The nanobody covered a patch of D-ribose pyranase from Aeromonas salmonicida made up of a helical stretch with exposed hydrophobic and acidic side chains, a nearby strand and several loops. All structures and effects on binding described here were computed, so they are plausible estimates and not measurements.

Target sequence: MKRGVLLNAPLSALVAQMGHTDEITVCDAGLPIPAGPERIDLALMAGTPNLQTVLKALLTDLVVEKVIMASEIKLISPDTHQALLDQIETHSLEQGKPIAIEYCLHEEFKTRSRQSKAIVRSGEITPYANLILCAGVAF

Starting nanobody: EVQLVESGGGLVQTGGSLRLSCTASGSLSDIHRMGWYRQVPGTQYELVAGIISRDKLYYEDSVKGRFTISRDNAKNTLYLQMNSLKPEDTGMYYCAGGRLGQYDVSWGQGTQVTVSS

A model of the two together, with the target as the first chain:
Amino acid sequence: MKRGVLLNAPLSALVAQMGHTDEITVCDAGLPIPAGPERIDLALMAGTPNLQTVLKALLTDLVVEKVIMASEIKLISPDTHQALLDQIETHSLEQGKPIAIEYCLHEEFKTRSRQSKAIVRSGEITPYANLILCAGVAF
Amino acid sequence: EVQLVESGGGLVQTGGSLRLSCTASGSLSDIHRMGWYRQVPGTQYELVAGIISRDKLYYEDSVKGRFTISRDNAKNTLYLQMNSLKPEDTGMYYCAGGRLGQYDVSWGQGTQVTVSS
């Protein structure tokens, strides 16, 4: 079997193909997913897998230089927002490089997600619990 | 959808005060989370102050002790009292509101705050 945390075959292939500045969107169950990006639907049922579980699996094998979230998360889902910030900070320390955090309005977030290489749908049901991960380089 | 209208922006000198108001077209009692965002020119939208729940307020570190958020449900109005204003506080200020656990966020049109040195 594959070693490590990330076992999912589509996600493993996605991560292996990520170049510098390529983007992945990891979204809640309700985010509209446009045509263009590869749709990787992991949602099994409401709440499962949650966003943080999907993010943990992806971050194991991915260098991230920037994360983009919708500004609305700060007001509407503040506990989830703080949990994601903590998870991003932990990954920043583990990879040994800083991760910039940017915010845009949710409408802009949806437009930006069209540029992602893939959109990974979780079972998350918390509003605005979506991220765009911008790949960095290990060197 | 609730319509939100901001007022009270203007030009003020460093050290001055402004009070922003946000009046809702519908009842604020249906909106459990309300806050003030600002966009400083060339920057992102920043949550400045928020009423997260009846018992929980949020303030950005740069405004703590200077800004006070409050709401008056009888007047359907959200307030932001801004004291000890600095040039760095210059920007467009937006009122935002949302119901707990719902996607839809209502935004106002914004009111300009300009702090001169």

Numbering is sequential along each chain, with no antibody scheme applied. Initially, binder Arg33, Tyr37, Leu47 and Ile52 surrounded target Leu75, and binder Lys56 formed a salt bridge with target Asp79. Framework residues Gln44, Tyr45 and Trp107 lay along target Glu102 to Leu105, while CDR3 met the target loop bearing Pro127 and Tyr128. Each step modified the incumbent, the best design so far.

Step 1 was G35L+Y103Q. Gly35 in CDR1 had grazed target Leu75, and Tyr103 in CDR3 had rested on target Pro127, with a backbone hydrogen bond to Tyr128. The variant came out far behind in the prediction and could not be reliably placed. Crowding at position 35 or loss of the ring could have been responsible.

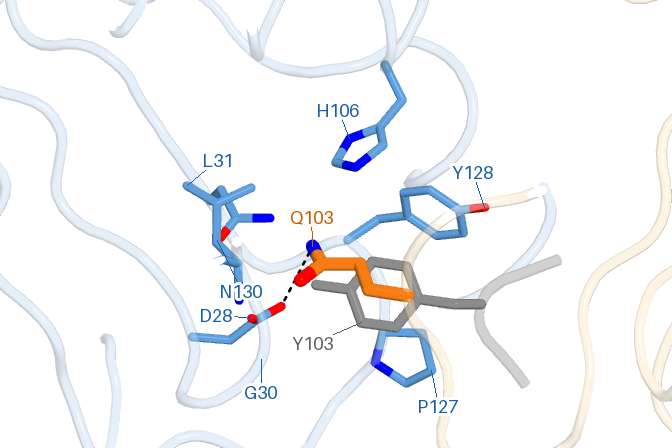
Y103Q near target Asp28, Pro127 and Tyr128, with the old side chain gray, the new one orange and target residues blue. In every panel, a dashed line is a polar contact in that particular model; the text follows the consensus of the predictions, so the two can differ.

Step 2, R33K, replaced a CDR1 arginine that lay against target Leu75 and Ile76 and hydrogen-bonded to the latter's backbone. The modelled interface improved, making this the incumbent. Lysine kept the same contacts and binder Ile52 lost touch with target Leu75, so the contacts did not explain the gain.

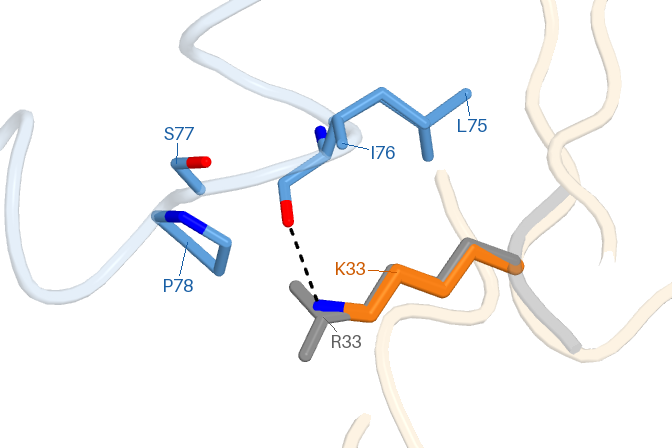
R33K beside target Leu75, Ile76 and Pro78.

Step 3 was Y103K+D104N. In the incumbent, binder Tyr103 now also hydrogen-bonded to target Asp28 and leaned on Tyr128, which binder Asp104 only brushed. The pair underperformed in silico. Lys103 retained just the backbone bond and Asn104 stayed marginal. The lost tyrosine contacts probably outweighed a regained salt bridge from binder Lys56 to target Asp79.

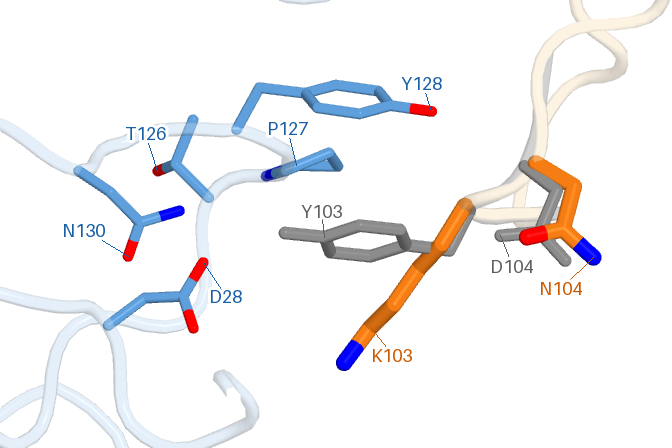
Y103K+D104N with target Asp28, Pro127 and Tyr128.

Step 4, G35P+I52L, changed the glycine near target Leu75 and the CDR2 isoleucine on target Pro78. The modelled interface deteriorated sharply, leaving no dependable pose. Proline may have strained the binder's backbone, though its effect was not separated from the leucine's.

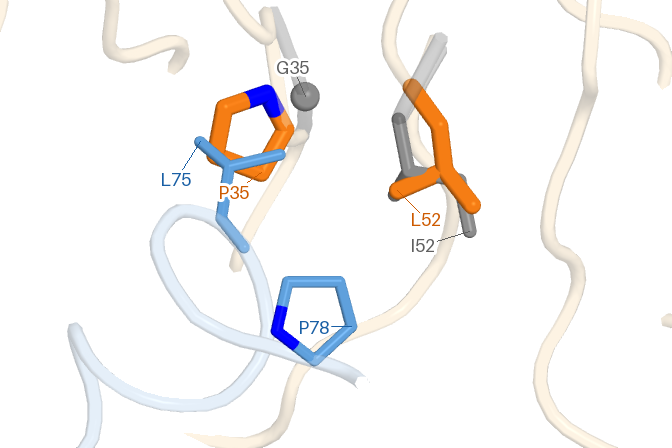
G35P+I52L laid onto the earlier design's pose, with target Leu75 and Pro78.

In step 5, K33T+Y103I replaced the lysine on target Leu75 and Ile76 and the tyrosine spanning target Asp28, Pro127 and Tyr128. It underperformed severely in silico, with no trustworthy placement. Both new side chains were shorter and branched near the backbone, and may have fallen short of those partners.

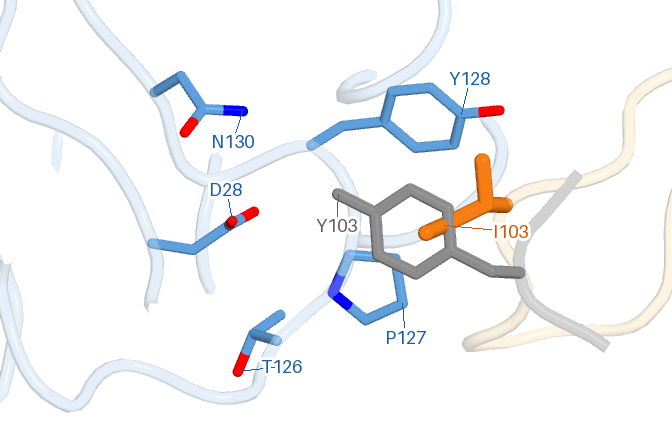
Y103I near target Asp28, Pro127 and Tyr128.

Step 6, K33R+G35V, restored arginine where lysine met target Leu75 and Ile76, and enlarged the glycine beside Leu75. The prediction put it far behind, without a credible pose. Since the starting design had accommodated arginine, valine's bulk was the likelier cause.

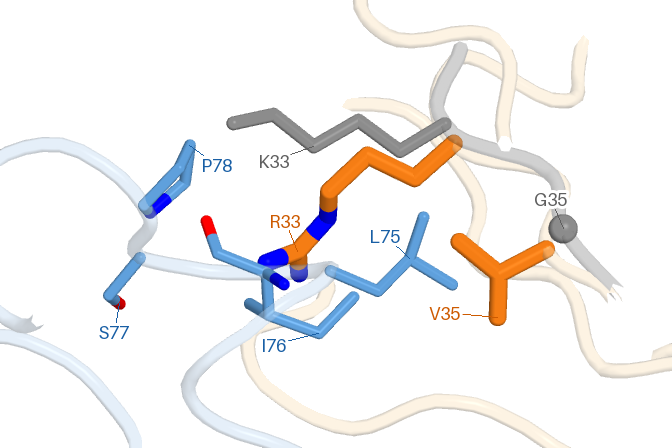
K33R+G35V laid onto the earlier design's pose, with target Leu75, Ile76 and Pro78.

Step 7 made the single change M34L, at a CDR1 residue that scarcely reached target Leu75. The modelled interface deteriorated. Leucine was equally peripheral, and binder Ile52 regained contact with target Leu75, which left the decline unexplained.

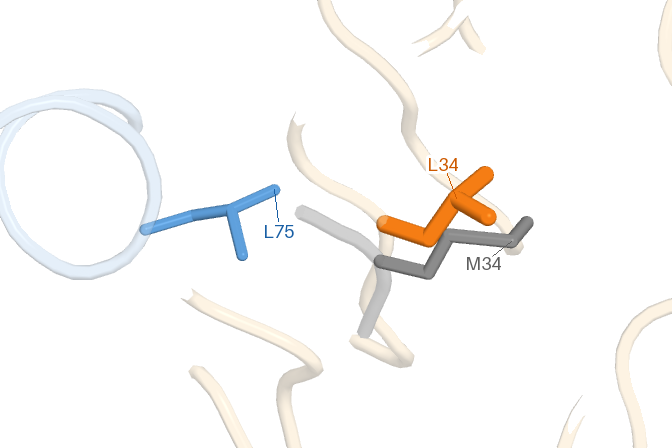
M34L beside target Leu75.

Step 8 was G35W+V105I. Binder Gly35 had skimmed target Leu75, while Val105 in CDR3 had nestled among target Glu72, Ile76 and Tyr128, with a backbone bond to the last. The variant fell far behind in the prediction, and its placement was uncertain. Every replacement of Gly35 had ended this way, suggesting little room there, although none was tested alone.

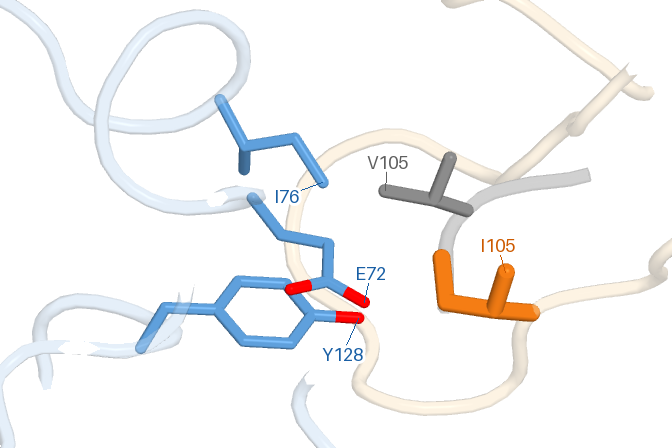
V105I among target Glu72, Ile76 and Tyr128.

Step 9, A96Y+Y103W, enlarged a CDR3 alanine at the fringe of target Leu75 and the tyrosine bonded to target Asp28. It underperformed heavily in silico and yielded no reliable complex. Either bulky ring might have been hard to accommodate.

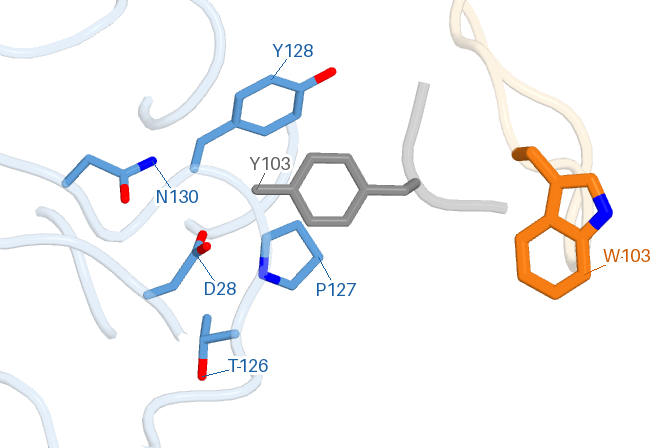
Y103W laid onto the earlier design's pose, with target Asp28, Pro127 and Tyr128.

Step 10 tested Y103L alone, replacing the ring that engaged target Asp28, Pro127 and Tyr128. The modelled interface deteriorated greatly, and the binder shifted. Leucine kept the Pro127 contact and the backbone bond, but lost the Asp28 bond and the packing against Tyr128. Hydrophobicity alone was apparently insufficient where a polar tip could reach an acid.

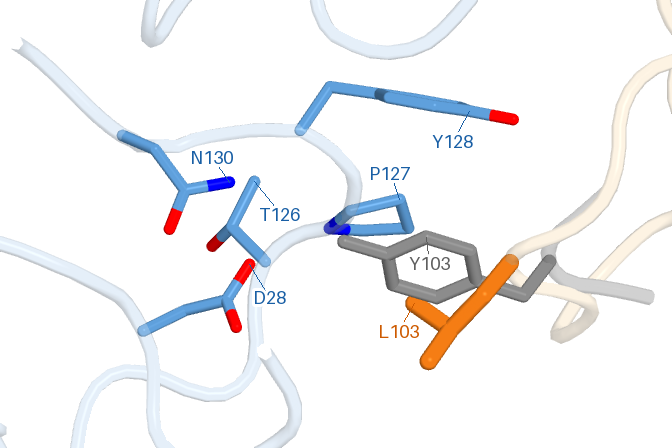
Y103L with target Asp28, Pro127 and Tyr128.

In step 11, Y103W+V105N altered both CDR3 residues whose backbones bonded to target Tyr128. The result trailed far behind in the prediction, with no settled pose. Tryptophan may have fitted poorly, or polar asparagine may have been unsuited to target Ile76.

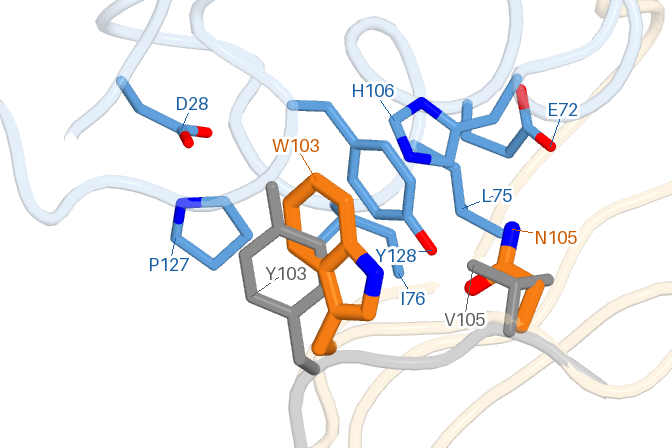
Y103W+V105N laid onto the earlier design's pose, with target Asp28, Glu72, Ile76 and Tyr128.

Step 12 was I52F+K56R in CDR2. Ile52 had touched target Pro78, while Lys56 had no persistent partner in the incumbent. The pair outperformed it in silico and was carried forward. Phe52 covered both target Leu75 and Pro78, and Arg56 formed a salt bridge with target Asp79. The broader ring, the longer cation or both could have helped.

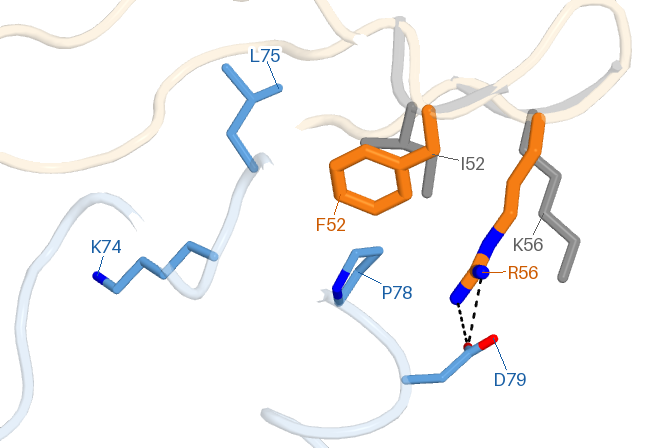
I52F+K56R facing target Leu75, Pro78 and Asp79.

Step 13, F52L+V105M, exchanged that ring on target Leu75 and Pro78 and the valine on target Glu72, Ile76 and Tyr128. It came out behind in the prediction. Leu52 kept both partners, and Met105 added target Leu75 and a backbone bond to Tyr128. Binder Tyr45 gained a backbone bond to target Ser71, while binder Gln44 left target Glu102. These contacts offered no clear explanation.

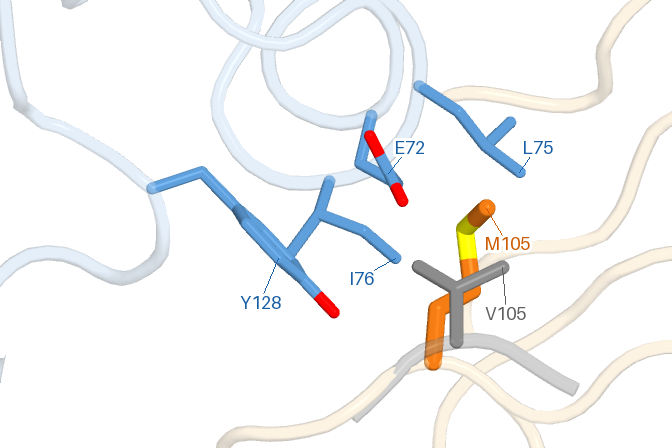
V105M among target Glu72, Leu75, Ile76 and Tyr128.

Step 14, F52D, put an acid in place of the ring over target Leu75 and Pro78. The modelled interface deteriorated. Asp52 found no lasting contact, binder Arg56 lost its salt bridge, and binder Gln44 lost its bond to the backbone of target Tyr103. A short, charged side chain probably suited this nonpolar patch poorly.

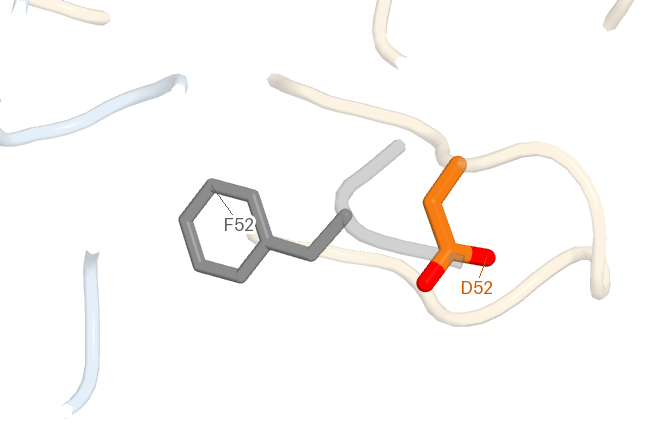
F52D with the old binder laid onto the new pose and no target residue close enough to draw.

Step 15 was Y103R+V105A. The tyrosine had engaged target Asp28, Pro127 and Tyr128, and the valine target Glu72, Ile76 and Tyr128. The prediction was about level, so the incumbent stayed. Arg103 gave up Tyr128 but kept Pro127, formed a salt bridge with Asp28 and bonded to the backbone of target Ile125, plausibly an even trade. Ala105 lost Glu72 but gained a backbone bond to Tyr128.

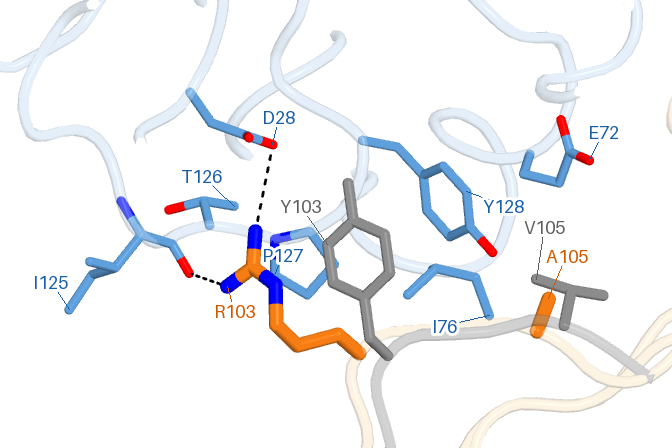
Y103R+V105A with target Asp28, Ile76, Ile125 and Tyr128.

Step 16, I31F+V105A, changed a CDR1 isoleucine with no regular target contact and the valine on target Glu72, Ile76 and Tyr128. It came out ahead in the prediction and became the incumbent. Phe31 also lacked a steady partner, while Ala105 sat against Ile76 and Tyr128, with a backbone bond to the latter. Alanine may have let CDR3 settle better, or phenylalanine may have acted indirectly.

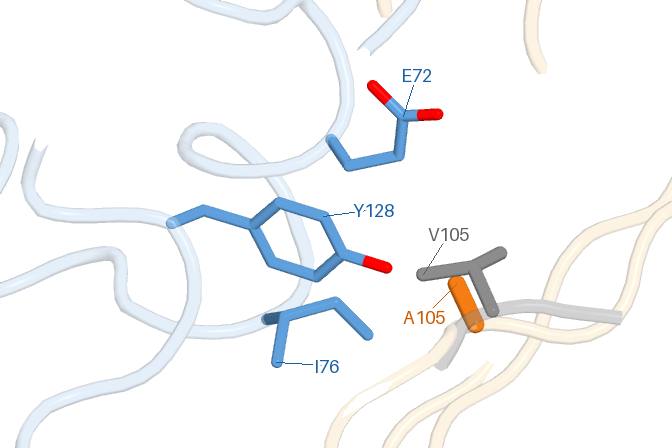
V105A beside target Glu72, Ile76 and Tyr128.

Step 17 was Q102G+Y103R. Binder Gln102 had made no stable contact, while the tyrosine on target Pro127 and Tyr128 now bonded to both target Asp28 and Asn130. The variant roughly tied in silico and was not kept. Gly102 stayed unengaged, and Arg103 again reached target Asp28, Ile125 and Pro127, apparently compensating for the tyrosine. Binder Ala105 picked up target Glu72, and binder Gln44 lost its hydrogen bond.

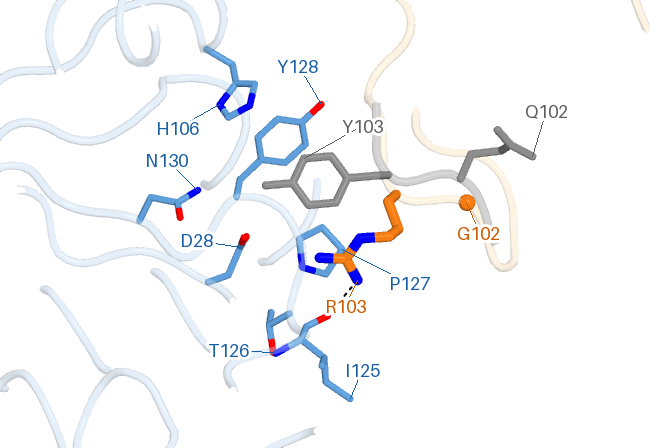
Q102G+Y103R near target Asp28, Ile125, Pro127 and Asn130.

Step 18 repeated M34L, with the methionine still only grazing target Leu75. The modelled interface was essentially unchanged, and the incumbent stood. Leucine remained marginal too, so its earlier penalty seemed to depend on the surrounding sequence.

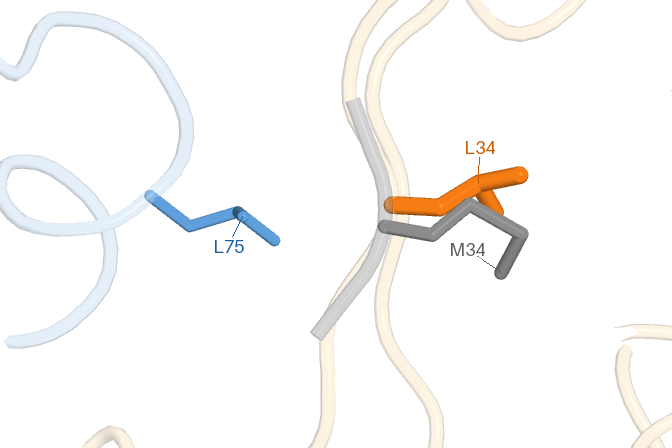
M34L next to target Leu75.

The best design came from step 16 and carried I31F+R33K+I52F+K56R+V105A. It far outperformed the start in silico, with a confidently predicted interface.

Final nanobody: EVQLVESGGGLVQTGGSLRLSCTASGSLSDFHKMGWYRQVPGTQYELVAGIFSRDRLYYEDSVKGRFTISRDNAKNTLYLQMNSLKPEDTGMYYCAGGRLGQYDASWGQGTQVTVSS

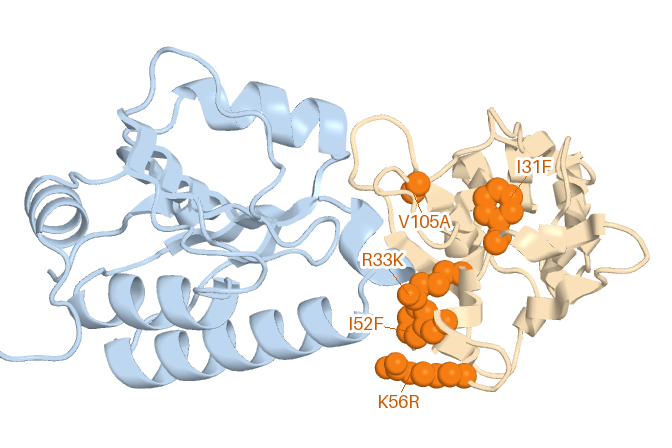
The whole final complex, with the target pale blue, the binder pale orange and side chains that differ from the start as orange spheres.

On the target's helical patch around Leu75, Ile76 and Pro78, the predictions favored nonpolar cover from binder Phe52 and the stem of Lys33, with binder Arg56 paired to target Asp79. The binder's framework residues Tyr37, Gln44, Tyr45, Leu47 and Trp107 supplied much of the remaining interface but were never varied. At binder position 103, the preference was for a long side chain able to lie on target Pro127 and bond to Asp28: tyrosine, or arginine about equally in paired changes. Alanine sufficed at binder position 105, its backbone bonded to target Tyr128, and did best alongside binder Phe31. In the binder, the predictions argued against an acid at 52, a purely aliphatic residue at 103 and, on the evidence of paired changes only, tryptophan at 103 or any of the tested replacements for Gly35.